Antibody Fv replacements against a Nitrospinota DUF2325 protein

The target was a DUF2325 domain-containing protein from Nitrospinota.

Target sequence: MSVAIIGGLDRLKRSYERECRNRGFDARVFSQRIPNMARRMDGVNRILIFTGTVAHPMVTEAVRVAKENNIPVDRCHSSSISALKRCLSGLI

Starting Fv, with VH and VL each numbered sequentially: VH: QVQLLQGGAGLLKPSETLSLTCAVYGGSLDDYFWSWIRQPPGKGLEWIGEIFGGEVTDYNPSLESRISISVDTSKNQVFLRVRFVTAADTAVYFCSGIMYDGPYGIKVDIWGQGTMVTVSS VL: DIVMTQSPLSLPVTPGEPASISCRSSQSLVDNNGINYLVWYLQKPGQAPHLLIYLASNRFSGVPGRFSGSGSGTDFTLKISRVEVEDVGVYYCMQLLQGPLTFGQGTKLEIK

Backbone model:
Amino acid sequence: MSVAIIGGLDRLKRSYERECRNRGFDARVFSQRIPNMARRMDGVNRILIFTGTVAHPMVTEAVRVAKENNIPVDRCHSSSISALKRCLSGLI
Amino acid sequence: QVQLLQGGAGLLKPSETLSLTCAVYGGSLDDYFWSWIRQPPGKGLEWIGEIFGGEVTDYNPSLESRISISVDTSKNQVFLRVRFVTAADTAVYFCSGIMYDGPYGIKVDIWGQGTMVTVSS
Amino acid sequence: DIVMTQSPLSLPVTPGEPASISCRSSQSLVDNNGINYLVWYLQKPGQAPHLLIYLASNRFSGVPGRFSGSGSGTDFTLKISRVEVEDVGVYYCMQLLQGPLTFGQGTKLEIK
């Protein structure tokens, strides 16, 4: 199962990836907006948005991708590792 | 041109639930960040929270346990609920919408007229 | 939370003269792409706020050319080159970088 993580802290990017991998998720982390973000989300099964640490343009693009591809969107207000653990536990 | 018209009860007793509506005319609810902002009499602005795409919400942590923001697409309305109100919730409440024009532009920024809410002491 | 601090809080001005309002954030509002997530609003007496400047320096549609915004990172300025009577009200900066979205305290511009 693949998940796009939208937002969060740059310094935690590798930690987000590791925590997802430990739970059987293949994570793609977008802590800041980059060109062609939509194409980099090709094939993801879920989108998880760190709503407290995300810029509006990133939310707009993530929701557009989700609607176009019928991908579930989940929210996690805090971007700490313990918050991610709780949010990932709810995805299955 | 998009227009916002606010409604809801303006006088509440402590512990009641505040329910406010924001009717959207001349546009779809999609593609806007719909926000609620409040302003106590004679004071500054406080962001309450927002909703995008009818489902992506973010709330001010100071209020998170008591609030919800939702939409009704059939009525083209945005809602705010605030549970267990106290006198500290007395304020003018605004709804607001922002539509971006790409990652670096704002196409629309529109505000409702405001609703005065008074919570008796 | 990102704290936004405005100065001055009260700004009496003679029509035709310039005005300048400072806004400082408790942390940087610029992203890796050089975008500053700072906006300026004006709330005229008895009205809802309306947008003047977005992303630090872009004038919103319909806003007179006498308004300009500048700054980056943590320090931002709104300037009015020649104040008009219709410019009276309370000016707010607001950050859009992360939640909770936060406003400055407001600067009340009045005609002296």
């Amino acid at each position: 199962m693949s998940v796009a993580i939208i937002g969060g802290l740059d310094r935690l990017k590798r930690s987000y990836e590791r925590e997802c991998r430990n739970r059987g998720f293949d994570a793609r982390v977008f802590s800041q907006r980059i060109p062609n973000m939509a194409r980099r989300m090709d094939g993801v099964n879920r989108i998880l948005i760190f709503t407290g640490t995300v810029a509006h343009p990133m939310v707009t693009e993530a929701v557009r991708v989700a609607k176009e591809n019928n991908i579930p969107v989940d929210r996690c207000h805090s971007s700490s590792i313990s918050a991610l653990k709780r949010c990932l536990s709810g995805l299955i | 041109q998009v227009q916002l018209l606010q409604g809801g009860a303006g006088l509440l007793k402590p512990s009641e639930t505040l329910s406010l509506t924001c009717a959207v005319y001349g546009g779809s609810l999609d593609d806007y960040f719909w926000s609620w902002i409040r302003q106590p009499p004679g004071k500054g602005l406080e962001w309450i929270g927002e909703i995008f795409g009818g489902e992506v919400t973010d709330y001010n942590p100071s209020l998170e346990s008591r609030i919800s923001i939702s939409v009704d697409t059939s009525k083209n309305q945005v809602f705010l609920r605030v549970r267990f109100v106290t006198a500290a919730d007395t304020a003018v409440y605004f709804c607001s919408g922002i539509m971006y024009d790409g990652p670096y532009g704002i196409k629309v920024d529109i505000w409702g007229q405001g609703t005065m809410v008074t919570v008796s002491s | 939370d990102i704290v936004m601090t405005q100065s001055p809080l009260s700004l009496p001005v003679t029509p035709g003269e310039p005005a300048s309002i400072s806004c400082r954030s408790s942390q940087s509002l610029v992203d890796n792409n050089g975008i500053n997530y700072l906006v300026w609003y004006l709330q005229k007496p008895g009205q809802a706020p309306h947008l003047l400047i977005y992303l630090a320096s872009n004038r919103f549609s319909g806003v007179p050319g006498r308004f300009s915004g500048s700054g980056s990172g943590t320090d931002f300025t709104l300037k009015i080159s020649r104040v008009e009577v219709e410019d009276v009200g309370v000016y707010y900066c607001m950050q859009l970088l992360q939640g909770p979205l936060t406003f400055g305290q407001g600067t009340k511009l009045e005609i002296k």

All structures and effects on binding described here came from computation, not from experiment.

Trial 1 made the replacement VH p.Tyr100Phe in CDR-H3, and predicted affinity fell. The tyrosine had rested against target His56 and hydrogen-bonded to it. Phenylalanine lacks only the hydroxyl, yet the variant could not be placed reliably, suggesting that this polar group mattered. The starting design remained the template.

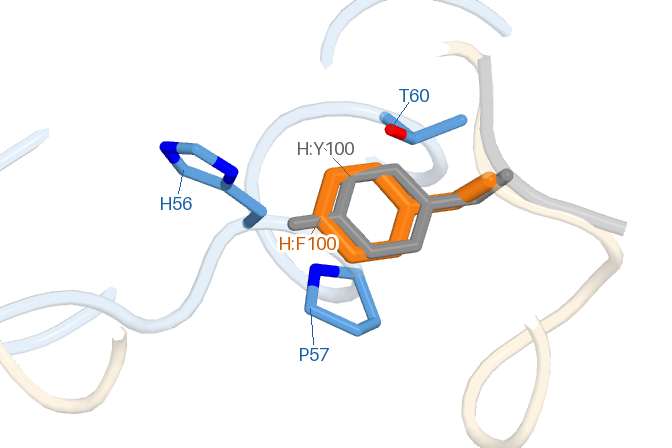
VH p.Tyr100Phe overlaid on the template's pose, with the old side chain gray, the new one orange, and target His56, Pro57 and Thr60 blue. The close-ups each come from a single predicted structure, whose polar contacts are dashed; the discussion ignores those that don't recur across predictions.

Trial 2 combined VL p.Asp31Thr and VL p.Tyr37Phe in CDR-L1 and was predicted to bind worse. The aspartate had grazed target Gln32, and the tyrosine had lain against target Ala55. The new binding mode was uncertain, and neither replacement could be blamed alone.

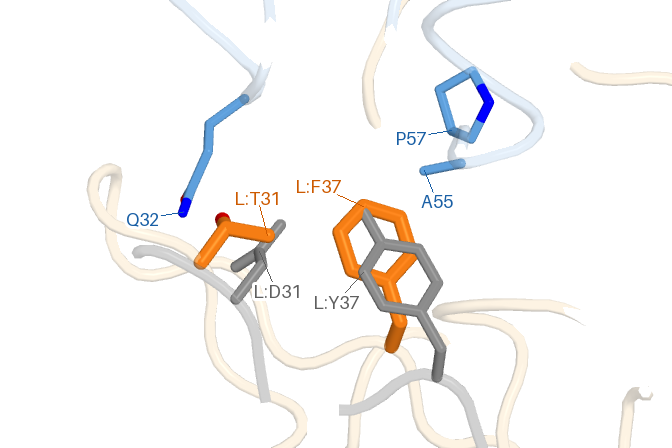
VL p.Asp31Thr and VL p.Tyr37Phe with target Gln32, Ala55 and Pro57.

In trial 3, VH p.Tyr59Asp in CDR-H2 and VH p.Tyr104Trp in CDR-H3 together lowered predicted affinity. The tyrosines had only brushed target His77 and Arg33, respectively. No dependable complex emerged, and such marginal contacts did not explain the loss.

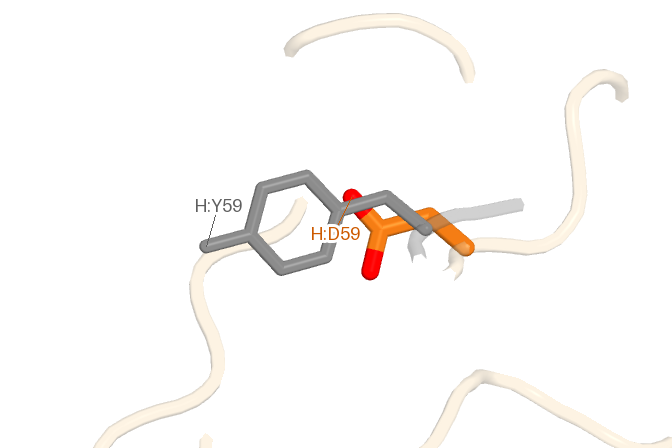
VH p.Tyr59Asp, with no target residue close enough to draw.

Trial 4, VL p.Gly99Phe in CDR-L3, was expected to reduce affinity. The glycine had formed a backbone-to-backbone hydrogen bond with target Gly52. So close an approach probably left little room for a ring, although the variant's placement was unresolved.

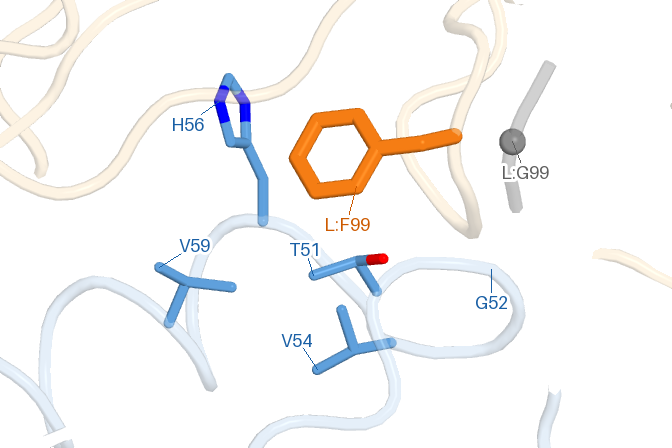
VL p.Gly99Phe with target Thr51, Gly52, Val54, His56 and Val59.

With VH p.Trp34Leu in CDR-H1, trial 5 was predicted to bind far worse. The tryptophan had made no lasting target contact, and the variant lacked a convincing pose. This position usually faces into the antibody domain, so leucine may have weakened the loop's support.

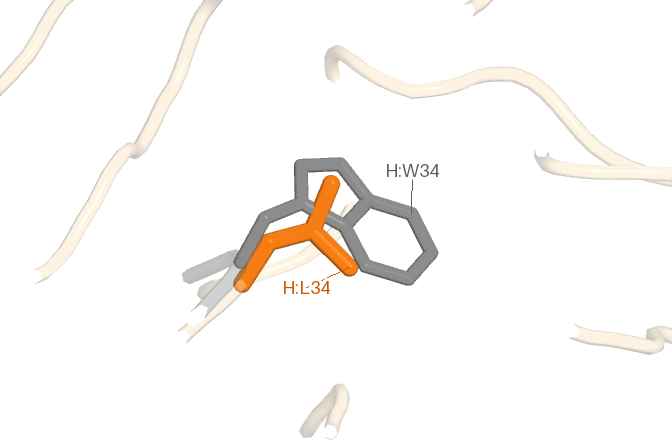
VH p.Trp34Leu overlaid on the template's pose, with no target residue in drawing range.

Trial 6 paired VH p.Phe33Leu in CDR-H1 with VH p.Glu50Thr in CDR-H2, and predicted affinity stayed about the same. Leucine touched target Thr60 instead of His56 and Val59, while threonine kept the glutamate's packing against target His56 but not its hydrogen bond. VH Tyr100 also lost its bond to that histidine. New packing on it by VH Trp47 and VH Phe52 may have helped compensate. The pair was not kept.

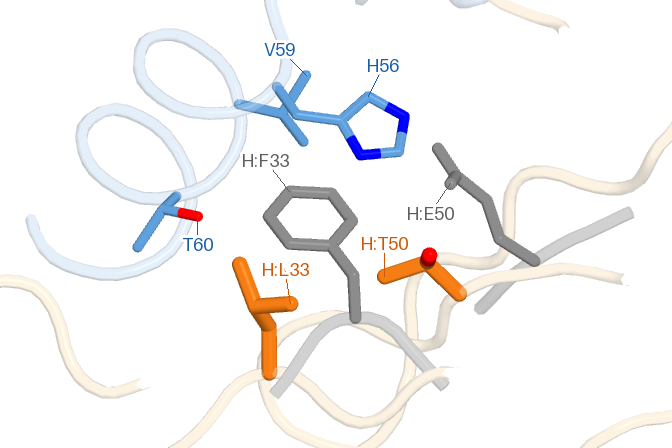
VH p.Phe33Leu and VH p.Glu50Thr with target His56, Val59 and Thr60.

Trial 7 introduced VH p.Tyr100Lys, and predicted affinity fell sharply. Lysine has neither the ring nor the hydroxyl that tyrosine had offered target His56, and no trustworthy pose resulted. Taken with the phenylalanine result, this suggested that both features contributed.

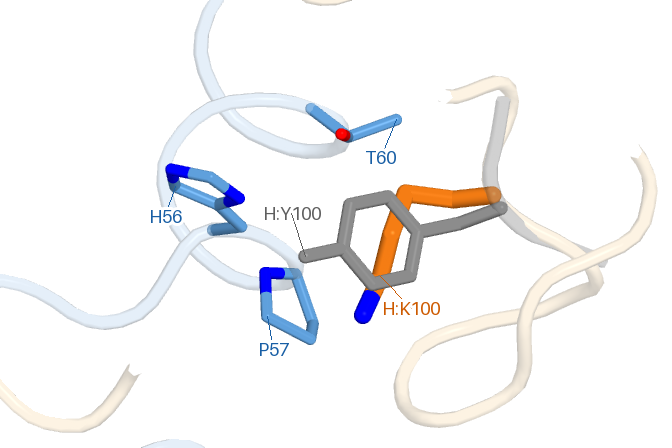
VH p.Tyr100Lys overlaid on the template's pose, with target His56, Pro57 and Thr60.

Trial 8, VH p.Phe33His, was far less likely to bind, by the model. Phenylalanine had covered target His56 and Val59, whereas the new histidine's contacts could not be established. A polar ring may have suited this partly hydrophobic patch poorly.

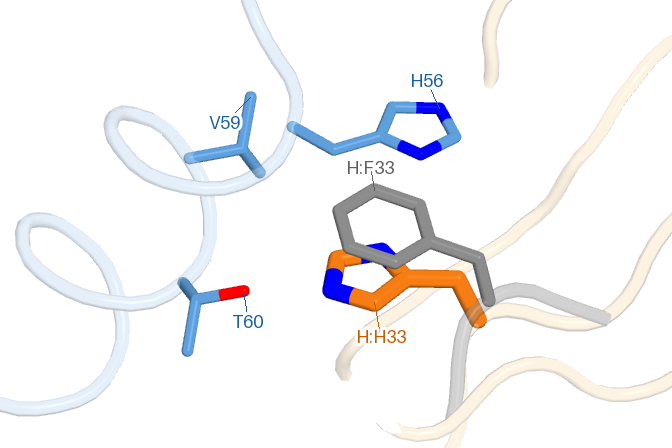
VH p.Phe33His overlaid on the template's pose, with target His56, Val59 and Thr60.

Trial 9 joined VH p.Pro103Leu in CDR-H3 to VL p.Tyr37Trp and was predicted to bind worse. Proline had leaned on target Arg33 and tyrosine on target Ala55. The larger indole may have crowded the interface, but the pose was doubtful and the effects were inseparable.

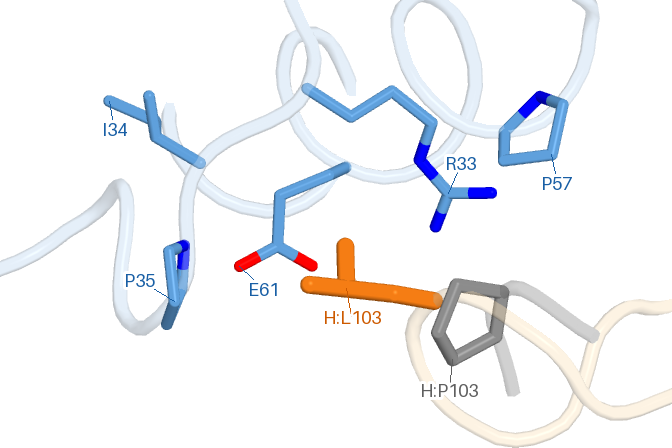
VH p.Pro103Leu with target Arg33, Ile34, Pro35, Pro57 and Glu61.

In trial 10, VH p.Glu50Arg with VL p.Tyr37Phe was expected to reduce affinity. A long cation replaced the acid that had hydrogen-bonded to target His56, and the ring beside target Ala55 lost its hydroxyl. Either could have been responsible, and the complex was too uncertain to interpret.

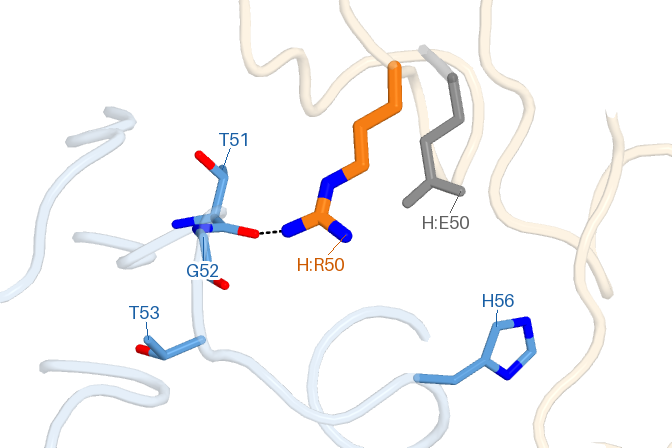
VH p.Glu50Arg with target Thr51, Gly52, Thr53 and His56.

Trial 11 made VH p.Glu55Ile in CDR-H2, and predicted affinity rose. The backbone hydrogen bond to target Arg75 survived, isoleucine added packing against target Val73, and neighboring VH Val56 reached target Val59. A branched hydrocarbon probably matched this nonpolar surface better than a carboxylate. This variant became the template.

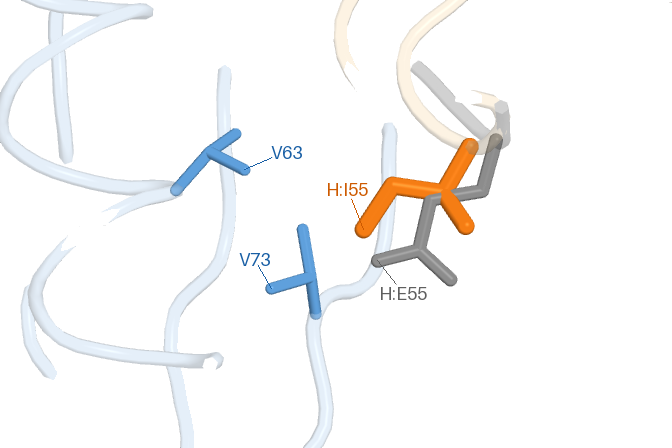
VH p.Glu55Ile with target Val63 and Val73.

Trial 12, VH p.Gly53Phe in CDR-H2, was predicted to bind worse than the new template. There, the glycine backbone had hydrogen-bonded to Lys67 on a target helix. Phenylalanine instead lay against target Val63 and Lys67, which apparently did not repay the lost polar contact.

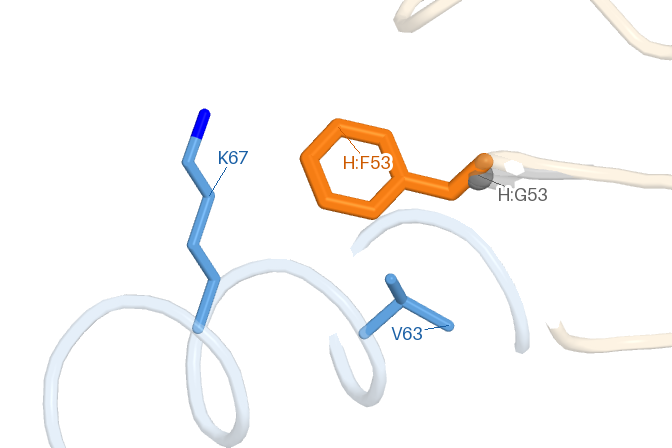
VH p.Gly53Phe with target Val63 and Lys67.

Trial 13 combined VH p.Gly53Asp with VL p.Tyr37Asp and was predicted to bind better. VH Asp53 formed a salt bridge to target Lys67, while VH Asp30 lost its own. VL Asp37 exchanged contact with target Ala55 for a salt bridge to target Arg33, which also gained a backbone hydrogen bond from VH Pro103 and packing from VH Tyr104. Charge complementarity was a plausible cause, though neither replacement was tested alone. Both entered the template.

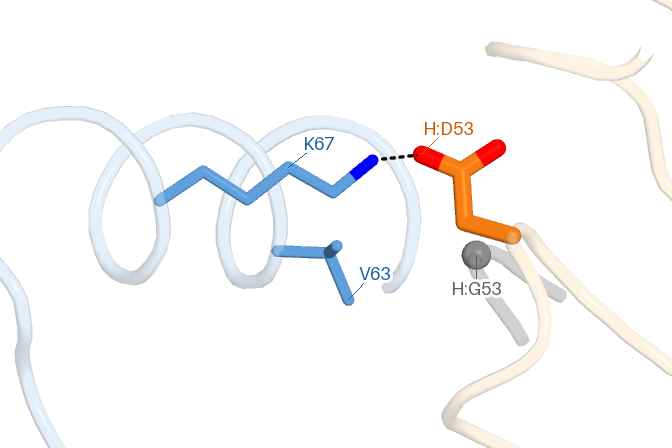
VH p.Gly53Asp with target Val63 and Lys67.

In trial 14, VH p.Pro103Met was expected to enhance affinity greatly. Proline had touched target Arg33 and Ile34. Methionine kept the packing and backbone hydrogen bond at Arg33 and extended to target Met37, Pro57, Met58 and Glu61. Its long, flexible side chain probably filled a largely nonpolar surface beyond proline's reach. It was carried forward into the template.

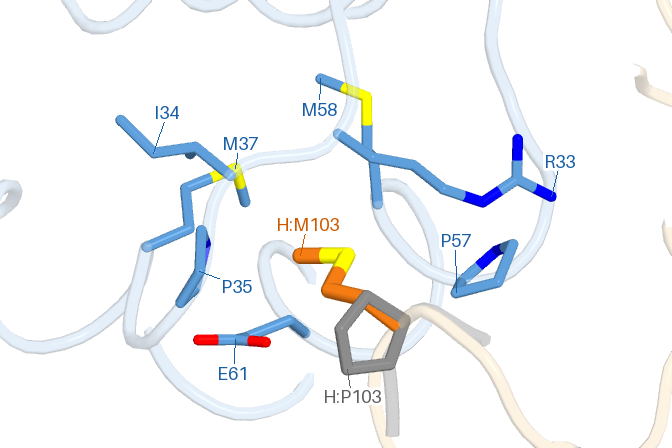
VH p.Pro103Met with target Arg33, Met37, Pro57, Met58 and Glu61.

Trial 15 placed VH p.Gly102Ala in CDR-H3, and predicted affinity fell steeply. Glycine had only skimmed target Pro57, and alanine held no steady contact. Next door, however, VH Met103 lost target Met37 and Met58, suggesting that even a methyl group disturbed the loop's shape.

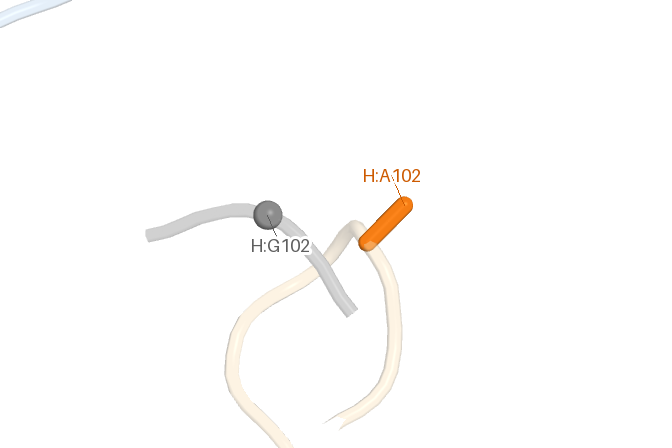
VH p.Gly102Ala, with no target residue near enough to show.

Trial 16, VH p.Gly102Phe, was predicted to bind far worse. The ring found no stable partner, and VH Met103 lost its packing and backbone hydrogen bond at target Arg33. Since small and large side chains both fared badly, the loop probably relied on glycine's backbone freedom.

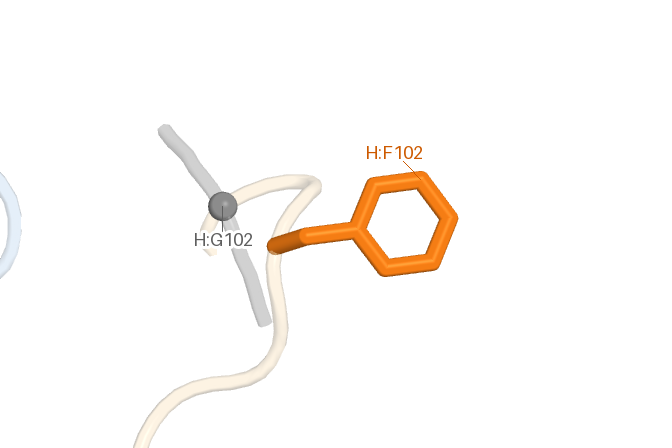
VH p.Gly102Phe, with no target residue in drawing range.

Trial 17 paired VH p.Phe33Ile with VH p.Thr57Leu in CDR-H2, making the design less likely to bind, by the model. Isoleucine kept target His56 but traded Val59 for Thr60. Where threonine had grazed target Thr51, leucine bonded to it through the backbone and also touched target Val59. Meanwhile, VH Phe52 lost that valine and VH Ile55 lost its bond to target Arg75. This rearrangement may have cost more than it gained, and the template was retained.

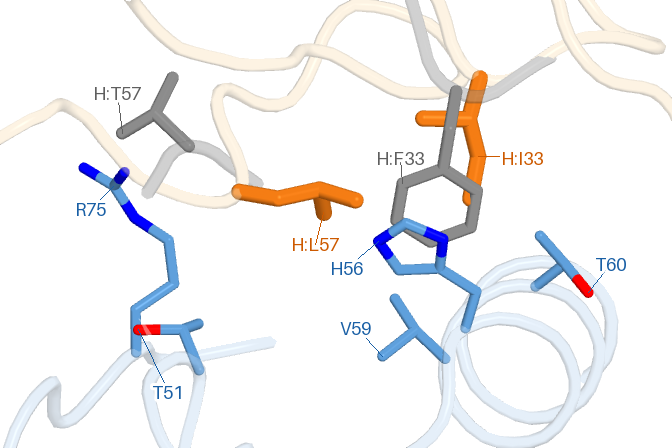
VH p.Phe33Ile and VH p.Thr57Leu with target Thr51, His56, Val59, Thr60 and Arg75.

The best design came from trial 14 and carried VH p.Gly53Asp, VH p.Glu55Ile, VH p.Pro103Met and VL p.Tyr37Asp. It was predicted to bind far better than the start, and its interface was modelled with confidence.

Its sequence: VH: QVQLLQGGAGLLKPSETLSLTCAVYGGSLDDYFWSWIRQPPGKGLEWIGEIFDGIVTDYNPSLESRISISVDTSKNQVFLRVRFVTAADTAVYFCSGIMYDGMYGIKVDIWGQGTMVTVSS VL: DIVMTQSPLSLPVTPGEPASISCRSSQSLVDNNGINDLVWYLQKPGQAPHLLIYLASNRFSGVPGRFSGSGSGTDFTLKISRVEVEDVGVYYCMQLLQGPLTFGQGTKLEIK

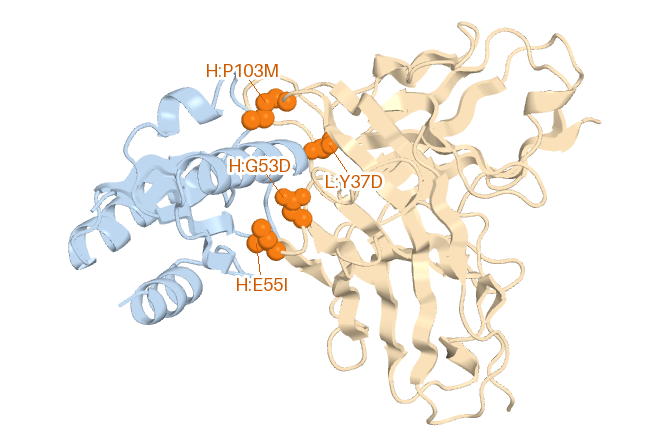
The whole final complex, with the target pale blue, the binder pale orange and side chains that differ from the start as orange spheres.

Overall, the predictions favored a binder that surrounded target His56 with VH Phe33, VH Glu50 and VH Tyr100, combining aromatic packing with hydrogen bonds, while VH Phe52 covered target Val59, Thr60 and Val63. They favored a long, flexible hydrophobic side chain at VH 103 and a branched one at VH 55. Aspartates at VH 53 and VL 37, facing target Lys67 and Arg33, were favored as a pair. VL Asn32 added hydrogen bonds to target Asp10 and Gln32 but was never varied.

The predictions argued against adding side chains at VH Gly102 or bulk at VL Gly99, removing the hydroxyl or ring of VH Tyr100, and placing histidine at VH 33 or phenylalanine at VH 53. They also favored keeping VH Trp34, which, like VH Gly102, appeared to support the interface with little or no target contact of its own.